# Reading a nanobody interface on a STAS domain

The target is a STAS domain-containing protein from Propionispora: MSIWSKLDFRQVTITVSGEMFAEHVDMLKHNLLDRLQYGYHRVLLDMNSVREFPVSLIAVLAELRQRFAKHGGELVIDYQNGMIREWDS

The starting nanobody, numbered sequentially along its chain: QVQLVESGGGLVQAGGSLRLSCVVSGSISSSNAMGWYRQAPGKQRELVAAILSEDLTAYVDSVKGRFTISKDNAKKTVYLQMNSLKPEDTADYFCNLDSGFGSSGNVWGQGTQVTVSS

Computed backbone of the complex, before any changes:
Amino acid sequence: MSIWSKLDFRQVTITVSGEMFAEHVDMLKHNLLDRLQYGYHRVLLDMNSVREFPVSLIAVLAELRQRFAKHGGELVIDYQNGMIREWDS
Amino acid sequence: QVQLVESGGGLVQAGGSLRLSCVVSGSISSSNAMGWYRQAPGKQRELVAAILSEDLTAYVDSVKGRFTISKDNAKKTVYLQMNSLKPEDTADYFCNLDSGFGSSGNVWGQGTQVTVSS
């Protein structure tokens, strides 16, 4: 699993690729929480190169989206060429 | 307040199929994940499948290729299509709204029993 980051116009893009296992889900969670704590409240998570991930990632992503929204920001997930945003706001 | 109501359980022969439904009442104002858990007698409740969006779903290995989670946003309903059922799938199935950090606790339905006979 590889993680790359890019800062562009007040938006941080984090790119994840390869196969994700449980320890990688924990790494990603802490990385995104650190970004939020450091003041990066708008993040694009690019998962288009992820081939497989554990079921636990779904809950972690939901939790992170709520944490970003609580700080007035947004975590946008780009997977299979579709951006995943909040679904009943 | 949010409530979850499961339905669609029952008795089925091994190799058969069932479709579980979970209807959400009340307002969902967040990006909460939804999922299905199951609990067999004497065992801990375990996650089976989770969904964040139509394209972002995941399953435990024991059900991959047999179970499909999906949702209908207009009906505020989450489905679990269970195919090729095995006796080891026998359990009480619970729908869950996963609230994550900083949100209210998880919301659970009352459960729907699935029994797979050999």
């Amino acid at each position: 699993m590889s993680i790359w980051s890019k800062l562009d116009f007040r938006q941080v893009t984090i790119t994840v690729s390869g196969e994700m296992f449980a320890e990688h889900v924990d790494m990603l969670k802490h990385n995104l929480l650190d970004r939020l704590q450091y003041g990066y409240h708008r993040v694009l998570l690019d998962m288009n190169s992820v081939r497989e991930f554990p079921v636990s990632l779904i809950a972690v992503l939901a939790e992170l989206r709520q944490r970003f929204a609580k700080h007035g920001g947004e975590l946008v997930i780009d997977y299979q060429n579709g951006m995943i945003r909040e679904w009943d706001s | 307040q949010v409530q979850l109501v499961e339905s669609g359980g029952g008795l089925v022969q091994a190799g058969g199929s069932l479709r579980l439904s979970c209807v959400v009442s009340g307002s969902i104002s967040s990006s909460n994940a939804m999922g299905w858990y199951r609990q067999a007698p004497g065992k801990q409740r375990e996650l089976v499948a989770a969904i964040l969006s139509e394209d972002l779903t995941a399953y435990v290995d024991s059900v991959k290729g047999r179970f499909t989670i999906s949702k209908d946003n207009a009906k505020k309903t989450v489905y679990l299509q269970m195919n090729s059922l095995k006796p080891e799938d026998t359990a009480d199935y619970f729908c869950n709204l996963d609230s994550g950090f900083g949100s209210s606790g998880n919301v659970w339905g009352q459960g729907t029993q699935v029994t797979v006979s050999s």

Nothing here rests on a binding experiment; every structure and every effect is a prediction.

## CDR2 and its neighboring loops

Is D55R/D98V affinity-enhancing, affinity-reducing or neutral? These aspartates, in CDR2 and CDR3, have no reliable contacts because the starting pose is uncertain. The variant is predicted to be strongly enhancing and becomes the incumbent, the design to beat. Arg55 hydrogen-bonds to the backbone of target Gln80 and rests on Gly82, while Val98 meets target Ala59. Shedding negative charge may help, though neither mutation can be credited alone.

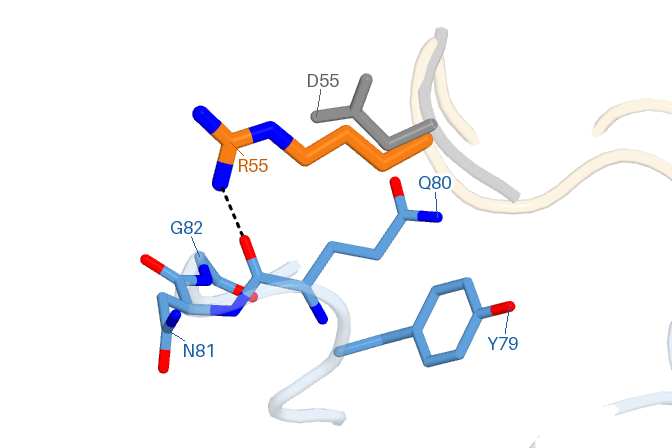
D55R beside target Tyr79, Gln80, Asn81 and Gly82, with the old side chain gray, the new one orange and target residues blue. Dashes in these pictures mark polar contacts in a single prediction; a bond that most other predictions lack is treated as absent in the text.

Does N32W/S53I bind more or less avidly than the incumbent? In CDR1, Asn32 hydrogen-bonds to target Gln66; in CDR2, Ser53 lies against target Ile84. Far less avidly, the prediction says. Both replacements keep their partners, but the hydrogen bond goes, and binder Leu52 loses target Arg65. Extra bulk may be a poor trade for that polar contact.

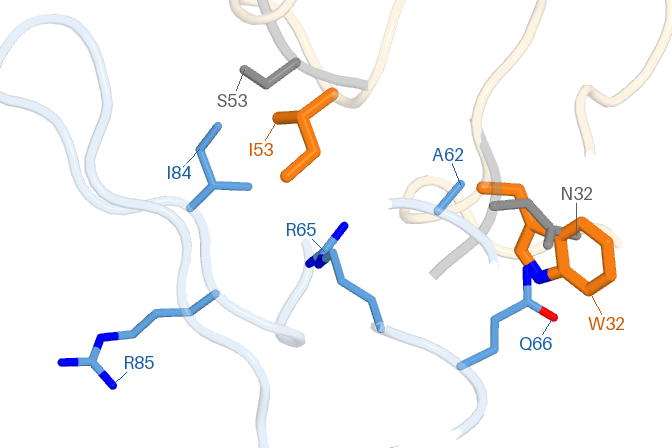
S53I and N32W with target Ala62, Arg65, Gln66 and Ile84.

Does S30F/S31F/A58L help, hurt or do neither? Ser30 touches target Trp87, Ser31 skims the region around target Arg65, and CDR2's Ala58 sits against target Phe53, Val55 and Ile58. It is predicted to hurt. Phe30 only grazes target Asp88, Phe31 finds Glu86, and Leu58 trades Ile58 for Pro54. Binder Lys64 also loses its salt bridge to target Glu52, and Gly100 its backbone hydrogen bond to target Ala59, suggesting that the larger side chains unsettle the wider fit.

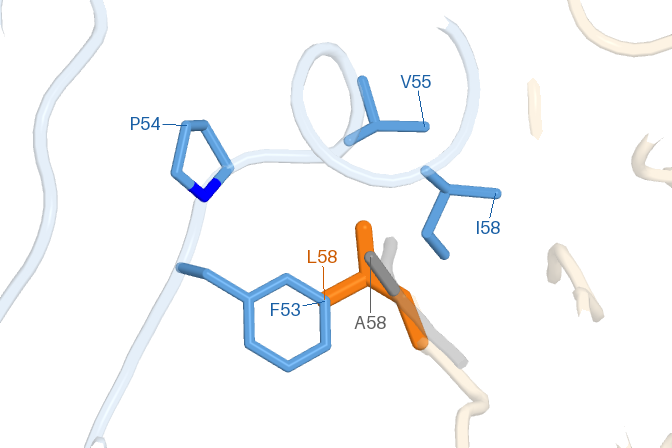
A58L against target Phe53, Pro54, Val55 and Ile58.

## Around target Phe53 and Ile58

How would you classify A50V/L56A? In CDR2, Ala50 touches target Ile58, and Leu56 nestles among target Phe53, Ile58, Ile77, Tyr79 and Ile84. Computed affinity falls sharply, and no dependable pose remains. Alanine probably leaves that hydrophobic pocket underfilled, although crowding by Val50 could contribute.

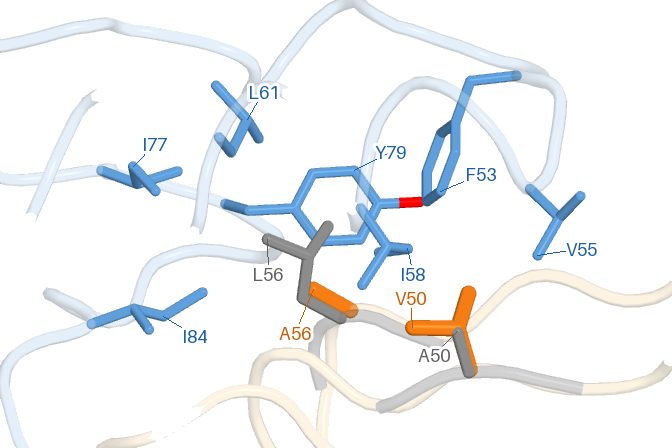
L56A and A50V laid onto the earlier pose, near target Phe53, Ile58, Ile77, Tyr79 and Ile84.

Is S30G/L56V a more or less avid binder? It alters the same pocket leucine, along with the serine beside target Trp87. Less avid, in the model. Val56 keeps most of the pocket but misses target Ile77, and Gly30 merely brushes Trp87. Reach seems to matter at position 56, though the glycine may share the blame.

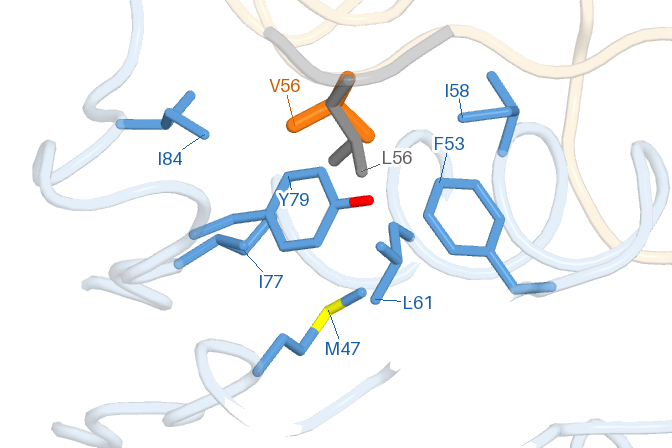
L56V among target Phe53, Ile58, Ile77, Tyr79 and Ile84.

How does S31I/L56M/T57F rate? Leu56 fills the pocket, while Ser31 and Thr57 make only glancing contacts, the latter with target Phe53 and Ile58. It is expected to help, and becomes the incumbent. Met56 gives up target Ile77 but reaches Met47, Leu57 and Leu61, plausibly because its long, flexible chain follows the pocket's shape. Ile31 has no steady partner in this pose and Phe57 stays peripheral, but binder Asn32 gains target Ala62 and Leu52 gains Ile58.

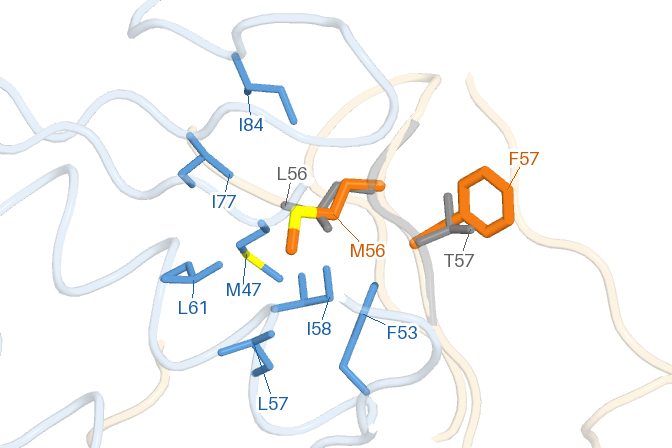
L56M and T57F near target Met47, Phe53, Leu57, Ile58 and Leu61.

Does S29A/A33L/F57A enhance affinity, reduce it or leave it alone? In CDR1, Ser29 has no steady partner and Ala33 skims target Ile58 and Ala62; Phe57 lightly touches target Phe53 and Ile58. The model predicts a large reduction. The new residues add little contact, yet the pose shifts, and CDR3's Val98 and Phe101 lose their hold on target Ala59 and on Lys29 and Leu33, respectively. Binder Leu33 may be too large for its place beside the helix.

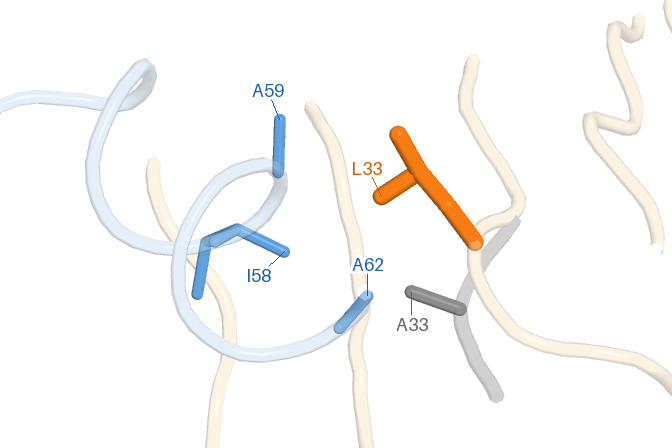
A33L next to target Ile58, Ala59 and Ala62.

## From the target's tail to its helix

Will E54K bind more or less avidly? Glu54, in CDR2, has no lasting contact with the target. More avidly, by prediction, so this variant takes over as incumbent. Lys54 makes a backbone hydrogen bond with target Asp88, although binder Arg55 loses its bond to Gln80 and Phe101 leaves target Leu33. Swapping negative charge for positive probably suits a tail carrying Glu86 and Asp88, even without a salt bridge.

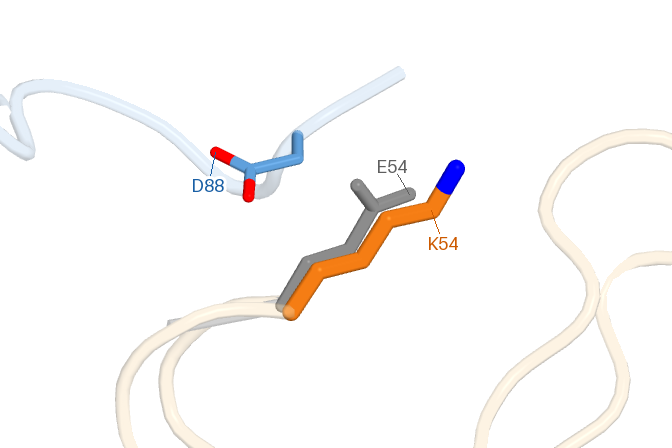
E54K near target Asp88.

Is L52Y/F57Y/V98Q a help or a hindrance? Leu52 contacts target Ile58, Ala62 and Ile84, Phe57 remains peripheral, and Val98 now rests on target Ala62. Predicted binding suffers badly. Tyr52 actually gains contacts, including hydrogen bonds with target Arg65 and Trp87, and Tyr57 changes little. However, Gln98 only grazes target Ala59, and binder Ile51 loses Trp87. New hydrogen bonds apparently cannot offset the lost nonpolar packing.

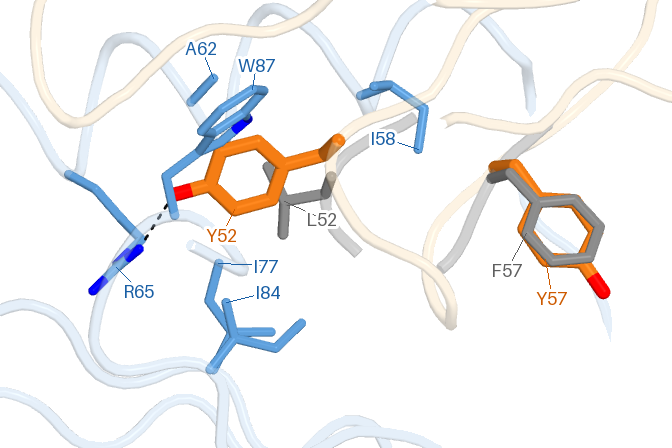
L52Y and F57Y with target Ile58, Ala62, Arg65, Ile84 and Trp87.

Which class fits S53M/V98L/S103T: enhancing, reducing or neutral? Ser53 touches target Ile84, Val98 touches target Ala62, and CDR3's Ser103 has no steady partner. Reducing, the model says. Met53 extends to target Asp88, Leu98 moves to Ala59, and Thr103 stays free. Binder Phe101 and Arg55 gain contacts, but CDR1 pays: Asn32 loses target Ala62, and both Met34 and Ile31, which lie against Trp87 in the incumbent, let go of it. Those losses may explain the decline.

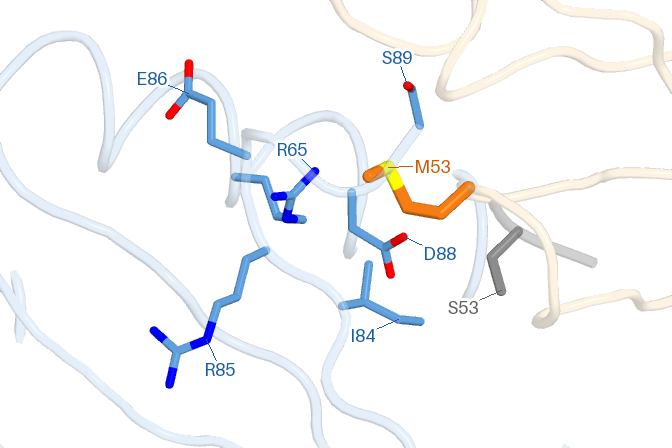
S53M beside target Ile84, Glu86 and Asp88.

Does Y59R make for more or less avid binding? Tyr59, in CDR2, just brushes target Val55. Less avid binding is predicted. Arg59 brushes the same residue, so the local contacts explain little. Farther off, binder Ile31 slides toward target Arg65 and Gln66, both it and Ile51 lose Trp87, and Asn32 loses Ala62. The tyrosine may support the binding geometry indirectly.

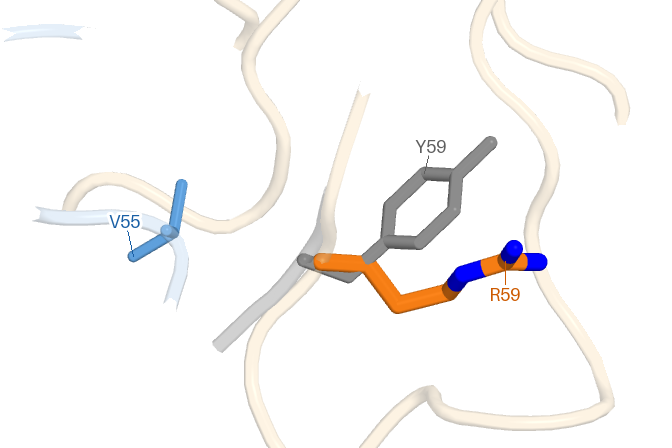
Y59R near target Val55.

Does L52M/G102L help or hurt? Leu52 sits against target Ile58, Ala62 and Ile84, while CDR3's Gly102 has no stable contact. It helps in the model and is the new incumbent. Met52 leaves target Ile58 and reaches Leu61 and Ile77, taking over Leu61 from binder Met56; Leu102 leans on target Glu63. Binder Asn32 gains a hydrogen bond to target Arg65, Arg55 recovers its bond to Gln80, and framework Asn73 meets Asp88. A flexible nonpolar chain at 52 may let its neighbors settle.

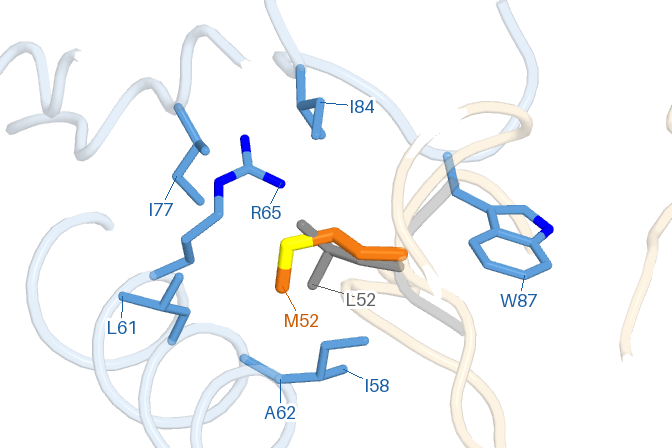
L52M among target Leu61, Ala62, Ile77 and Ile84.

## CDR1 and CDR3

Is I31S enhancing, reducing or neutral? It restores the starting serine where Ile31 lies against target Trp87. Predicted affinity drops steeply. Ser31 contacts target Arg65 instead, binder Ile51 loses Trp87, and Asn32 loses both Ala62 and its hydrogen bond to Arg65. This lone mutation shows that Ile31 matters here, probably by holding the tryptophan where neighboring residues can use it too.

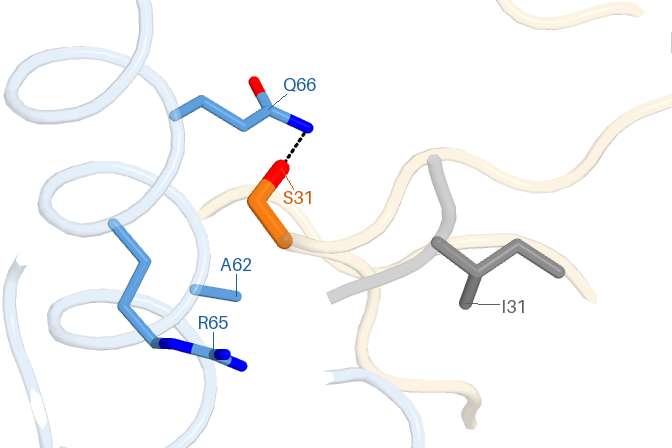
I31S, with the old binder laid onto the new pose, near target Ala62, Arg65 and Gln66.

Does F101N/L102M bind more avidly, or less? Phe101 lies on target Glu63 and Arg67, and Leu102 on Glu63. About equally, according to the prediction, so the incumbent stays. Neither replacement keeps a steady contact, suggesting that this packing on charged side chains is worth little. It also hints that Met52 drove the gain from L52M/G102L.

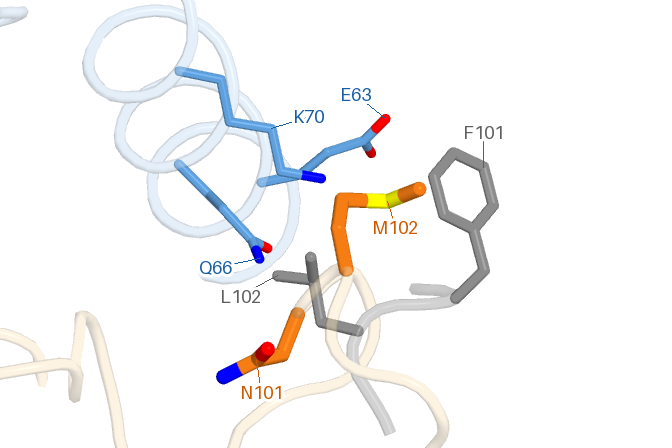
F101N and L102M, with the old binder laid onto the new pose, near target Glu63, Gln66 and Lys70.

How should we rate F101G? It removes the ring that touches target Glu63 and Arg67. The computed effect is roughly neutral, and the incumbent is kept. Gly101 has no steady partner, so the ring appears dispensable.

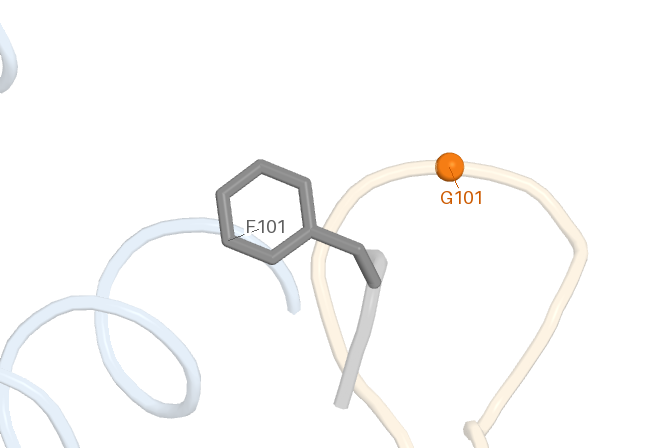
F101G, with the old binder laid onto the new pose and no target residue close enough to draw.

Where does I28V/A33P/L102M fall: enhancing, reducing or neutral? CDR1's Ile28 grazes target Trp87 and Asp88, Ala33 skims target Ile58, Ala62 and Trp87, and Leu102 touches target Glu63. It is predicted to be strongly reducing. Pro33 presses on target Ile58 and Ala62, Val28 loses contact, and Met102 only brushes Gln66. Despite new contacts elsewhere, binder Ile31 loses Trp87 and Asn32 loses Ala62 and its Arg65 bond. Met102 was tolerated earlier, so the CDR1 mutations are the likelier cause, perhaps through proline's rigid backbone.

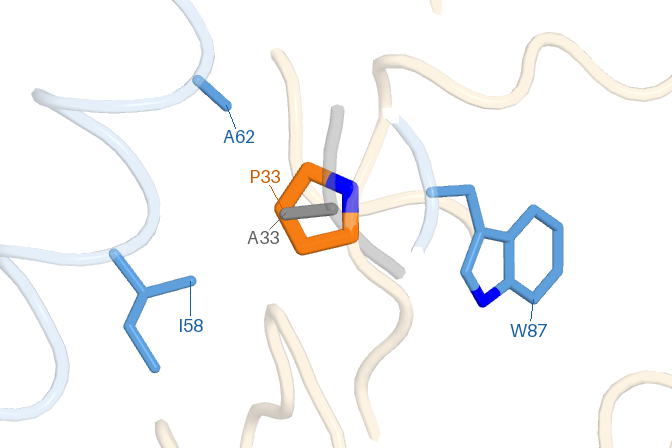
A33P beside target Ile58, Ala62 and Trp87.

## What this target wants

The best design combines S31I/L52M/E54K/D55R/L56M/T57F/D98V/G102L, with a confident modelled interface and far better predicted binding than the start: QVQLVESGGGLVQAGGSLRLSCVVSGSISSINAMGWYRQAPGKQRELVAAIMSKRMFAYVDSVKGRFTISKDNAKKTVYLQMNSLKPEDTADYFCNLVSGFLSSGNVWGQGTQVTVSS

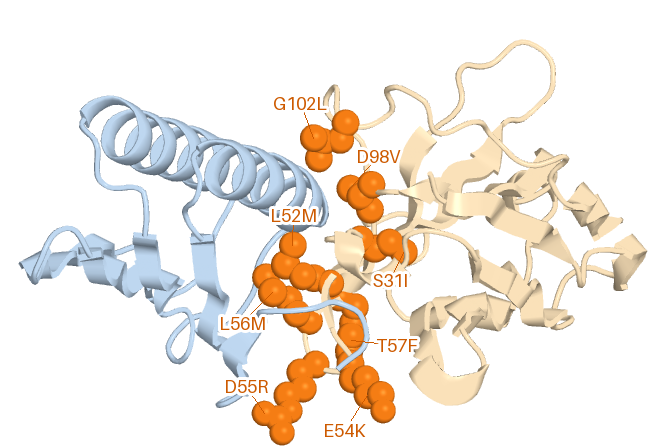
The whole final complex, target pale blue and binder pale orange, with side chains that differ from the start as orange spheres.

The predictions favor long, flexible, nonpolar side chains at binder positions 52 and 56, where methionines together cover target Met47, Phe53, Leu61, Ala62, Ile77, Tyr79 and Ile84. They also favor a hydrophobic cradle for target Trp87, with Ile31 joined by Met34, Ile51 and framework Lys71 and Val78.

Around these, the preferred binder has Asn32 to hydrogen-bond with target Arg65, Lys54 rather than glutamate near the acidic tail, and Arg55 to reach the backbone of target Gln80 and Asn81. It keeps Tyr59, and a compact Val98 against target Ala59. Position 101 appears tolerant, as probably does 102.

The predictions argue against serine at 31, arginine at 59 and changes that pull CDR1 away from target Trp87. Shortening residue 56 or enlarging the small residues at 33, 50, 53 and 58 also looks unfavorable, though those changes were only tried alongside others.